# Mutating a minibinder against an exosome protein

The starting design is a helical minibinder of 89 residues, modelled against the strands, loops and a short helical stretch of an exosome protein from the TACK group. All structures and binding outcomes here are computed predictions rather than measurements.

Target sequence, possibly a single domain: MQKSTENSKPIGYIDIRVFSHATENQTKVETATKNLFPAELTEELVFQKNALSGHHSNPIIMLTAQLKERKLLPSALQKLGANLSTLDKEQLNEEIKLHLEKGNLYLRFDKQAAFMGQPKLAQNDPIHVKVHFKDKTNDEVAELAKQYGLLP

Starting binder: GKPLTQIAKEMKIFIEYLLNNKVPKDSEEGKGLIKLLEAIEKNGEMTPKELLELAKKELTPEQYKKFKEEFKEFAMDFMSLEAVAFFKQ

Folding the sequences together gives this model.
């Protein structure tokens, strides 16, 4: 059997970025982030931490991570698609061009909802999720997002 | 200090990220970024256009080109859709 699997694995990686403010528990922020994804993808996930400083302000920790196990990456989008509300999918679809750049899909999730296990789109201080699609145009990424259930 | 818009706060975070990870603070580029950070603090509420004009004023043309490209990527990663819509036009 000689069939390429390249078309069945269009997602190259998923990048995660989230801020943890001085008043937040970093472990809870990491848990909220991990709750968005299948446990198999996050089992060995390690967050890199960058302390940020500014004049006269409390420190902020930038947490970053990357999901790289390509066989499991489709399950991440399928889980998000299964659990996003219809209203959020419609909002994402209406604004989809703002979420696409150079073959990447950019999603923003509420930290509190994610800690409770629910993906919910948010703008203020969200968990940032960038999904990189291999060799795909923005239009192709939008179609794939629909196939994964992220769009109506 | 003065209150800052959410976009100005996000730009400060971006500048801090650059200074901590990509640009030495004692370099000419680093000194320019520090000046920009201080200018943002002084001006308070600013639109994305005003923030870019301030960056253009405080940086050399080559530094501004690099900053703008990295800022666009940062905006996709870290900023509101309003900011993203502005910079994608």
């Amino acid at each position: 059997m000689q069939k390429s699997t390249e078309n069945s694995k269009p997602i190259g990686y998923i990048d995660i970025r989230v801020f943890s403010h001085a008043t937040e528990n970093q472990t809870k922020v990491e848990t909220a982030t991990k709750n968005l994804f299948p446990a198999e993808l996050t089992e060995e996930l390690v967050f890199q931490k960058n302390a940020l400083s500014g004049h006269h302000s409390n420190p902020i920790i930038m947490l970053t991570a990357q999901l790289k196990e390509r066989k499991l990456l489709p399950s991440a989008l399928q889980k998000l698609g299964a659990n996003l509300s219809t209203l959020d999918k419609e909002q994402l679809n209406e604004e989809i061009k703002l979420h696409l750049e150079k073959g990447n899909l950019y999603l923003r999730f509420d930290k509190q909802a994610a800690f409770m296990g629910q993906p919910k789109l948010a703008q203020n201080d969200p968990i940032h999720v960038k999904v990189h699609f291999k060799d795909k145009t923005n239009d192709e990424v939008a179609e794939l997002a629909k196939q994964y259930g992220l769009l109506p | 200090g003065k209150p800052l818009t959410q976009i100005a706060k996000e730009m400060k975070i971006f500048i801090e990220y650059l200074l901590n990870n990509k640009v030495p603070k004692d370099s000419e580029e680093g000194k320019g970024l520090i000046k920009l950070l201080e200018a943002i603090e002084k001006n308070g509420e600013m639109t994305p256009k005003e923030l870019l004009e301030l960056a253009k004023k405080e940086l050399t043309p080559e530094q501004y080109k690099k900053f703008k490209e990295e800022f666009k990527e940062f905006a996709m990663d870290f900023m509101s859709l309003e900011a993203v819509a502005f910079f994608k036009q």

From binder helix 1, Ile13 rests on target Phe19 and Ile60, and Tyr17 on target Met62. Binder Met76, Asp77 and Phe78 in helix 4, followed by Met79 in a loop, meet the target strands around Arg17, Tyr106, Arg108 and His128. Helix 5 brings binder Leu81, Ala85 and Lys88 to the region around target Leu98.

Every mutation is in the binder. Each mutant is built on and compared with the current lead, the best design so far.

## p.Ser80Tyr

Binder Ser80 sits in the loop before helix 5 and grazes target Gln123. What does a tyrosine do here?

Predicted affinity falls, and the starting design remains the lead. The mutant cannot be placed reliably on the target, so its contacts are unknown. The ring may be too bulky for this short connection.

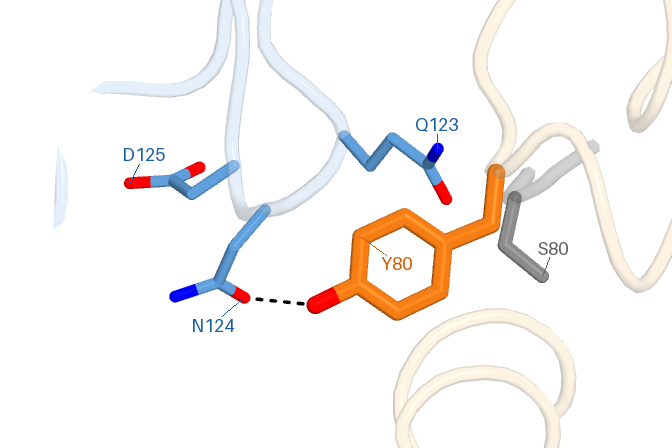
The p.Ser80Tyr site, with the old side chain in gray, the new one in orange, and target Gln123, Asn124 and Asp125 in blue. Only one of the repeated predictions is pictured each time, with dashes for its possible hydrogen bonds; some don't hold up in repeat predictions, and the text doesn't count them.

## p.Leu81Ala

Binder Leu81 in helix 5 lies against target Glu95, Leu98, His99 and Gln123, with a backbone hydrogen bond to Gln123. How does alanine compare?

Predicted binding is reduced, so leucine stays. No dependable bound arrangement emerges, but a lone methyl group is probably too short to reach these neighbours.

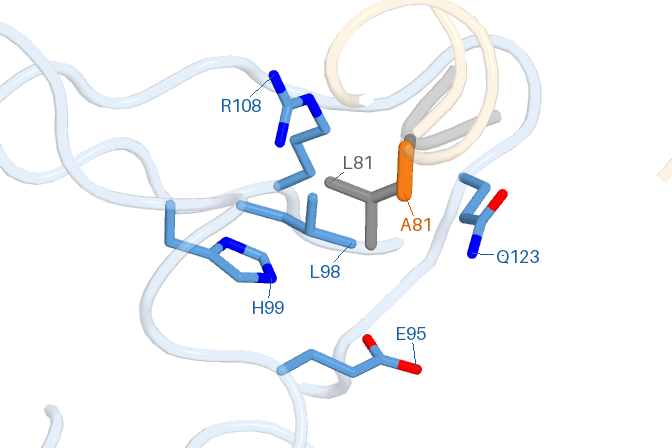
The p.Leu81Ala site with target Glu95, Leu98, His99 and Gln123.

## p.Ile7Ser

Binder Ile7 in helix 1 makes no lasting contact with the target. What follows when it becomes serine?

Predicted affinity rises sharply, and this mutant becomes the current lead. Ser7 also stays off the target. Elsewhere, binder Lys88 settles against target Leu98 and loses its hydrogen bond to the backbone of target Lys97. These small shifts do not explain so large a gain.

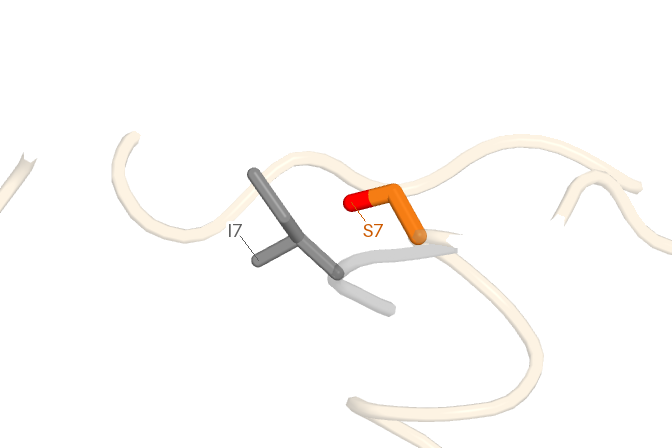
The p.Ile7Ser site, with no target residue close enough to draw.

## p.Asn21Arg

In the current lead, binder Asn21 in helix 1 forms a hydrogen bond with target Asn50. How does the longer, positively charged arginine fare?

Predicted binding is essentially unchanged, and the lead keeps asparagine. Arg21 leans on Asn50 without the hydrogen bond, while binder Gln6 gains one to target Asn124. The changes may roughly cancel.

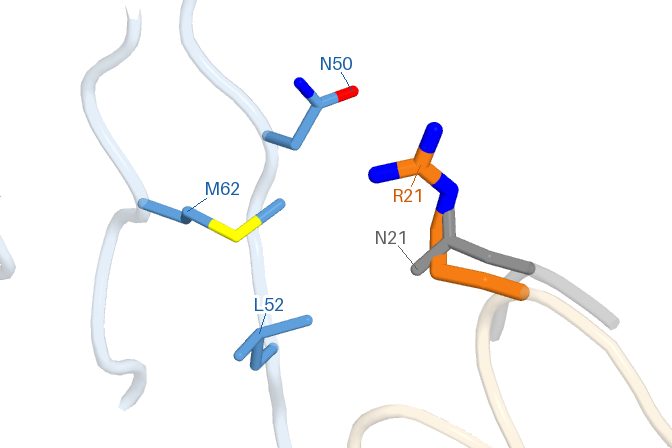
The p.Asn21Arg site with target Asn50, Leu52 and Met62.

## p.Met11Glu/p.Phe78Tyr

Binder Met11 in helix 1 has no regular target partner. Binder Phe78 in helix 4 presses against target Arg17, Phe19 and Met62 and makes a backbone hydrogen bond to His128. What do glutamate at 11 and tyrosine at 78 do together?

The pair is predicted to boost binding, and both mutations are carried forward. Tyr78 preserves the old contacts and adds a hydrogen bond to Arg17, Glu11 remains off the interface, and binder Val84 now meets target Leu98. A ring with a polar tip plausibly suits this mixed nonpolar and charged patch, but neither mutation can be credited alone.

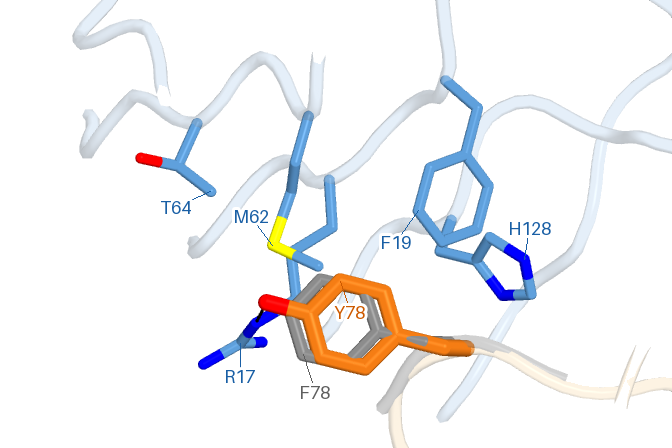
The p.Phe78Tyr site with target Arg17, Phe19, Met62 and His128.

## p.Ala75Gly

Binder Ala75 in helix 4 brushes target Arg108. What is the effect of removing its methyl group?

Predicted affinity decreases steeply, and the mutant is dropped. Gly75 still brushes Arg108, but binder Leu81 loses its backbone hydrogen bond to target Gln123. Flexible glycine may loosen the helix that positions the next several interface residues.

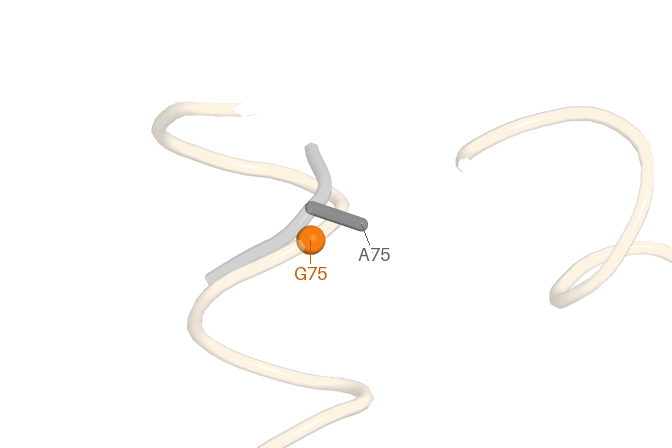
The p.Ala75Gly site, with no target residue near enough to show.

## p.Asp77Ser/p.Ser80Pro

Binder Asp77 in helix 4 lies against target Arg17, forms salt bridges with Arg17 and Lys130, and makes a backbone hydrogen bond to His128. Binder Ser80, in the loop, skims target Gln123. What happens with serine at 77 and proline at 80?

The predicted effect is strongly negative, so neither is kept. Ser77 hydrogen-bonds to Arg17 and retains the backbone bond, but the salt bridges disappear. Pro80 only skims target Arg108 and Gln123. Other contacts shift too: binder Glu16 moves from target Gly54 to Ser53, binder Ile13 leaves target Ile60, and binder Ala85 leaves target Leu98. Lost charge pairing, proline's constraint on the loop, or both could be responsible.

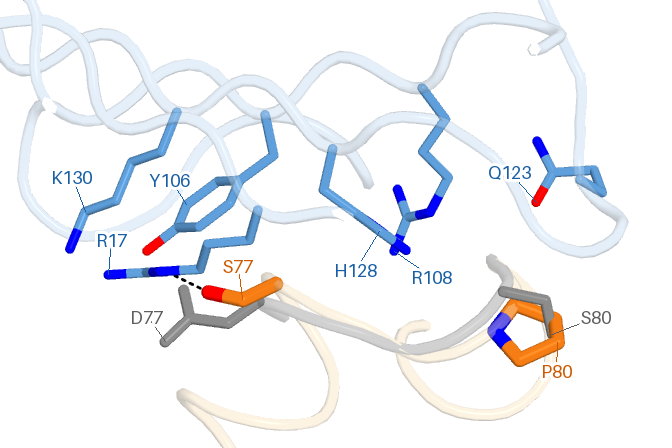
The p.Asp77Ser/p.Ser80Pro sites with target Arg17, Arg108, Gln123, His128 and Lys130.

## p.Leu81Ser

Binder Leu81 now rests on target Leu98, His99 and Gln123, with its backbone bond to Gln123. How does a small polar serine compare?

Predicted binding is greatly reduced, and the lead stands. Ser81 keeps only a faint contact with Gln123, although binder Gln6 and Ser80 pick up contacts with that residue. As with alanine, the side chain probably lacks the necessary reach.

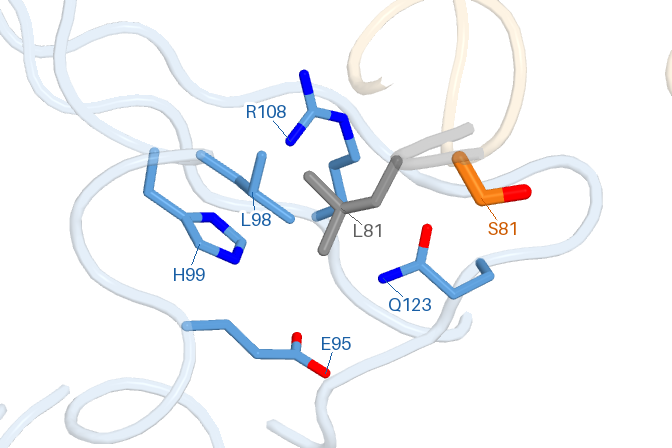
The p.Leu81Ser site with target Leu98, His99 and Gln123.

## p.Tyr78Lys

Binder Tyr78 covers target Arg17, Phe19 and Met62, with a hydrogen bond to Arg17 and a backbone bond to His128. What does lysine do in its place?

Predicted affinity falls heavily, so tyrosine is retained. The mutant's placement is too uncertain to assign contacts. Lysine likely suffers both from lacking a broad ring and from bringing a positive charge beside Arg17.

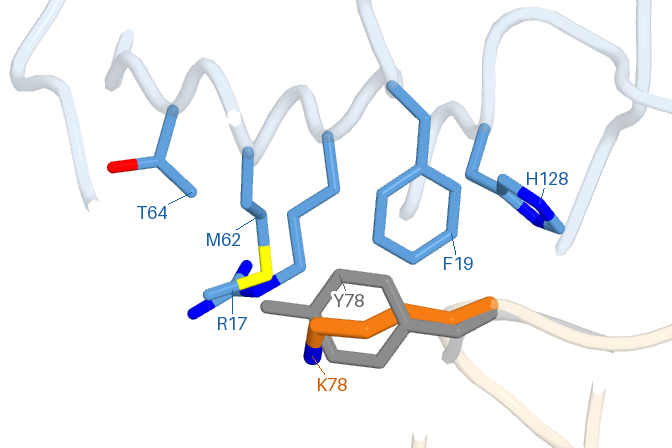
The p.Tyr78Lys site with target Arg17, Phe19, Met62 and His128.

## p.Glu38Asn

Binder Glu38 in helix 2 makes a glancing contact with target His55. What changes with a shorter, neutral asparagine?

Predicted affinity holds about level, and the mutation is not adopted. Asn38 has no consistent target contact, and binder Glu16 parts from target Gly54. Both lost contacts appear to contribute little.

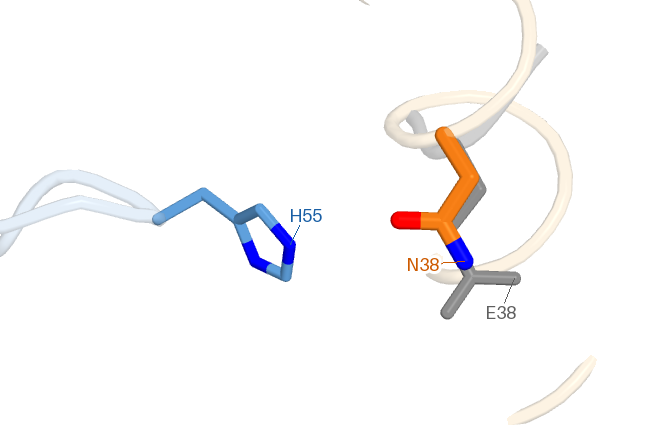
The p.Glu38Asn site with target His55.

## p.Lys2Pro

Binder Lys2 lies in the opening loop, without a stable contact to the target. How does proline affect the design?

The predicted effect is roughly neutral, and lysine stays. Pro2 is equally uninvolved, though binder Val84 loses touch with target Leu98. The chain end probably accommodates proline easily.

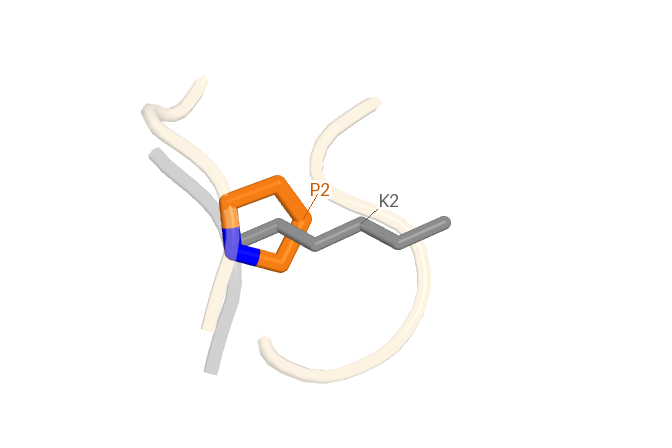
The p.Lys2Pro site, with no target residue within drawing range.

## p.Asn20Asp

Binder Asn20 in helix 1 sits against target Leu52. What comes of aspartate, similar in shape but negatively charged?

Predicted binding is about the same, leaving the lead as it is. Asp20 trades the Leu52 contact for hydrogen bonds to the backbone and side chain of target Ser53, and binder Gln6 bonds to the backbone of target Gln123. The new bonds may only repay the cost of drawing a charge away from water.

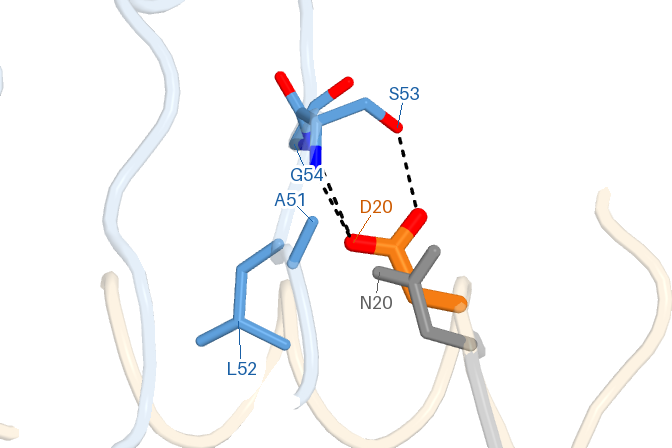
The p.Asn20Asp site with target Ala51, Leu52, Ser53 and Gly54.

## p.Met79Phe

Binder Met79, in the loop after helix 4, makes a backbone hydrogen bond to target Arg108. What if its side chain becomes phenylalanine?

The mutation is predicted to diminish binding greatly and is discarded. The backbone bond survives, binder Phe74 gains contact with target Phe19, and binder Val84 leaves target Leu98. These contacts do not account for the loss; perhaps a rigid ring fits the loop less well than flexible methionine.

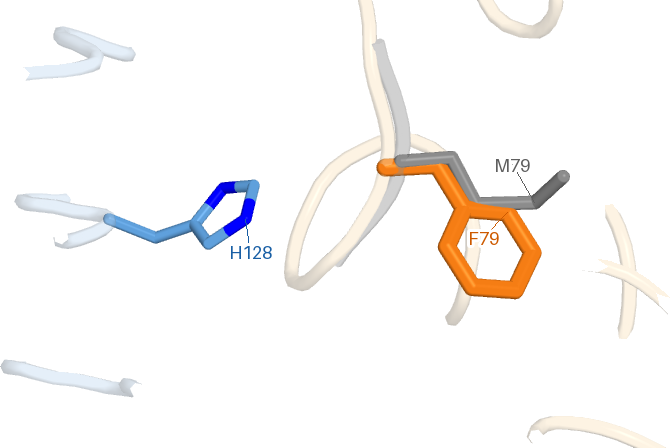
The p.Met79Phe site with target His128.

## p.Met76Glu

Binder Met76 in helix 4 lies along target Glu101 and Tyr106 and makes a backbone hydrogen bond to Arg108. How does glutamate fare here?

Predicted affinity decreases sharply, and methionine remains. No trustworthy bound structure is obtained. Glutamate plausibly gives up nonpolar contact with Tyr106 while being repelled by Glu101.

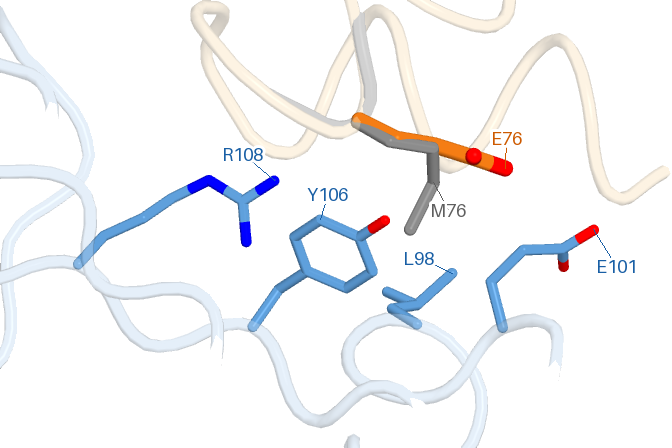
The p.Met76Glu site with target Leu98, Glu101, Tyr106 and Arg108.

## p.Ile34Leu

Binder Ile34 in helix 2 just reaches target His55. What does its isomer leucine do?

Predicted binding is practically unchanged, so the lead keeps isoleucine. Leu34 has no persistent target contact, while binder Gln6 gains a hydrogen bond to the backbone of target Gln123. This part of helix 2 seems peripheral to the interface.

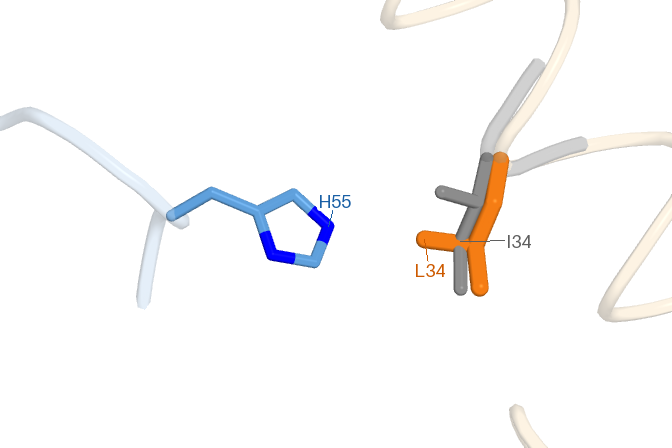
The p.Ile34Leu site with target His55.

## p.Ile13Trp/p.Glu41Leu

Binder Ile13 in helix 1 nestles against target Phe19 and Ile60, while binder Glu41 in helix 2 grazes target His55 and His56. What results from tryptophan at 13 and leucine at 41?

Predicted affinity falls a long way, and both mutations are left behind. Trp13 keeps the old partners and adds target His21, while Leu41 makes no lasting contact. Binder Asn20 loses target Leu52, and binder Val84 loses target Leu98. The large ring may displace helix 1, but its effect cannot be separated from that of Leu41.

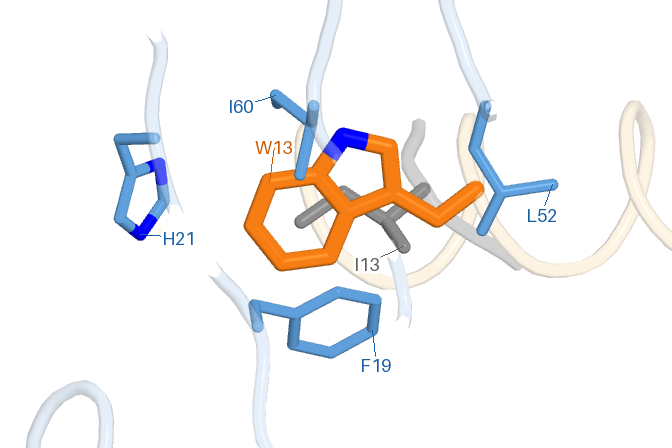
The p.Ile13Trp site with target Phe19, His21, Leu52 and Ile60.

## p.Glu16Leu

Binder Glu16 in helix 1 rests against Gly54 in a target loop. How does nonpolar leucine compare?

Predicted binding is improved, making this mutant the current lead. Leu16 makes only light contact with target Leu52, Ser53 and Gly54, so tighter packing is not an evident explanation. Removing a charge with no salt-bridge partner on the target may make this surface easier to bury.

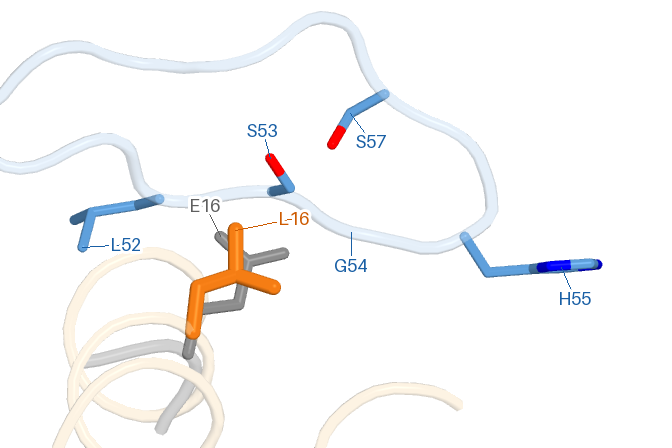
The p.Glu16Leu site with target Leu52, Ser53 and Gly54.

## p.Leu81Glu

Binder Leu81 still contacts target Leu98, His99 and Gln123 and holds its backbone bond to Gln123. What does glutamate do at this position?

Predicted affinity stays about the same, and the lead keeps leucine. Glu81 loses Leu98 but preserves the other contacts and adds a hydrogen bond to His99. Binder Met76 loses its backbone bond to target Arg108. Taken with alanine and serine, this suggests that reach matters more here than a strictly nonpolar side chain.

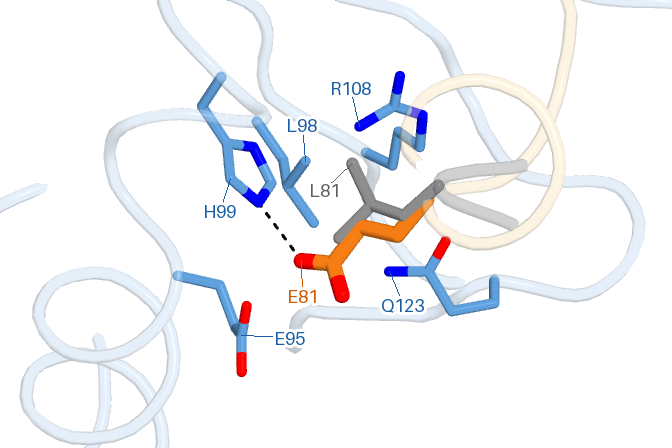
The p.Leu81Glu site with target Leu98, His99, Arg108 and Gln123.

## The final design and what the target wants

The best design carries p.Ile7Ser/p.Met11Glu/p.Glu16Leu/p.Phe78Tyr. Its predicted binding is greatly improved over the start, and its interface is modelled with confidence.

Final binder: GKPLTQSAKEEKIFILYLLNNKVPKDSEEGKGLIKLLEAIEKNGEMTPKELLELAKKELTPEQYKKFKEEFKEFAMDYMSLEAVAFFKQ

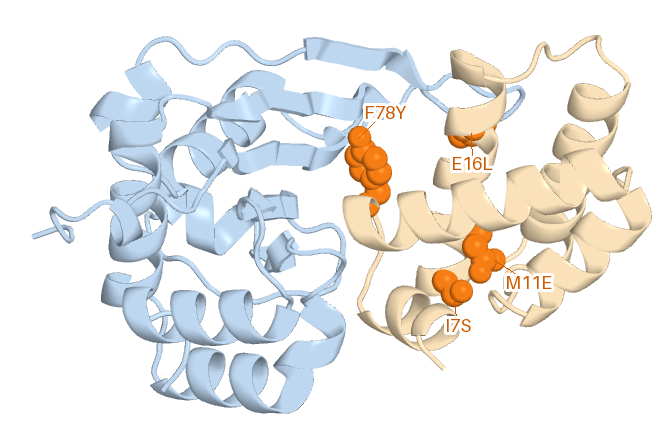
The whole final complex, with the target in pale blue, the binder in pale orange, and side chains that differ from the start as orange spheres.

The predictions favor an interface centred on binder positions 76 to 81. They prefer a nonpolar methionine at 76 beside target Glu101 and Tyr106, an aromatic ring at 78 over target Arg17, Phe19 and Met62, and a side chain at 81 long enough to reach target His99 and Gln123. Aspartate at 77 pairs with target Arg17 and looks worth keeping, although it was never changed alone. The Tyr78 hydrogen bond to Arg17 is absent from the final model, so the ring contacts seem the steadier feature.

On one flank, binder Ile13, Tyr17 and Phe74 cover the nonpolar patch of target Phe19, Ile60 and Met62, and leucine is preferred to glutamate at binder position 16. On the other, binder Val84, Ala85 and Lys88 gather around target Leu98, with Lys88 forming a salt bridge to target Glu101. Serine at binder position 7 is strongly favored for reasons the contacts do not reveal.

In the binder, the predictions disfavor glycine at 75, glutamate at 76, lysine at 78, phenylalanine at 79, tyrosine at 80 and short side chains at 81. They also weigh against p.Asp77Ser/p.Ser80Pro and p.Ile13Trp/p.Glu41Leu, each judged only as a pair.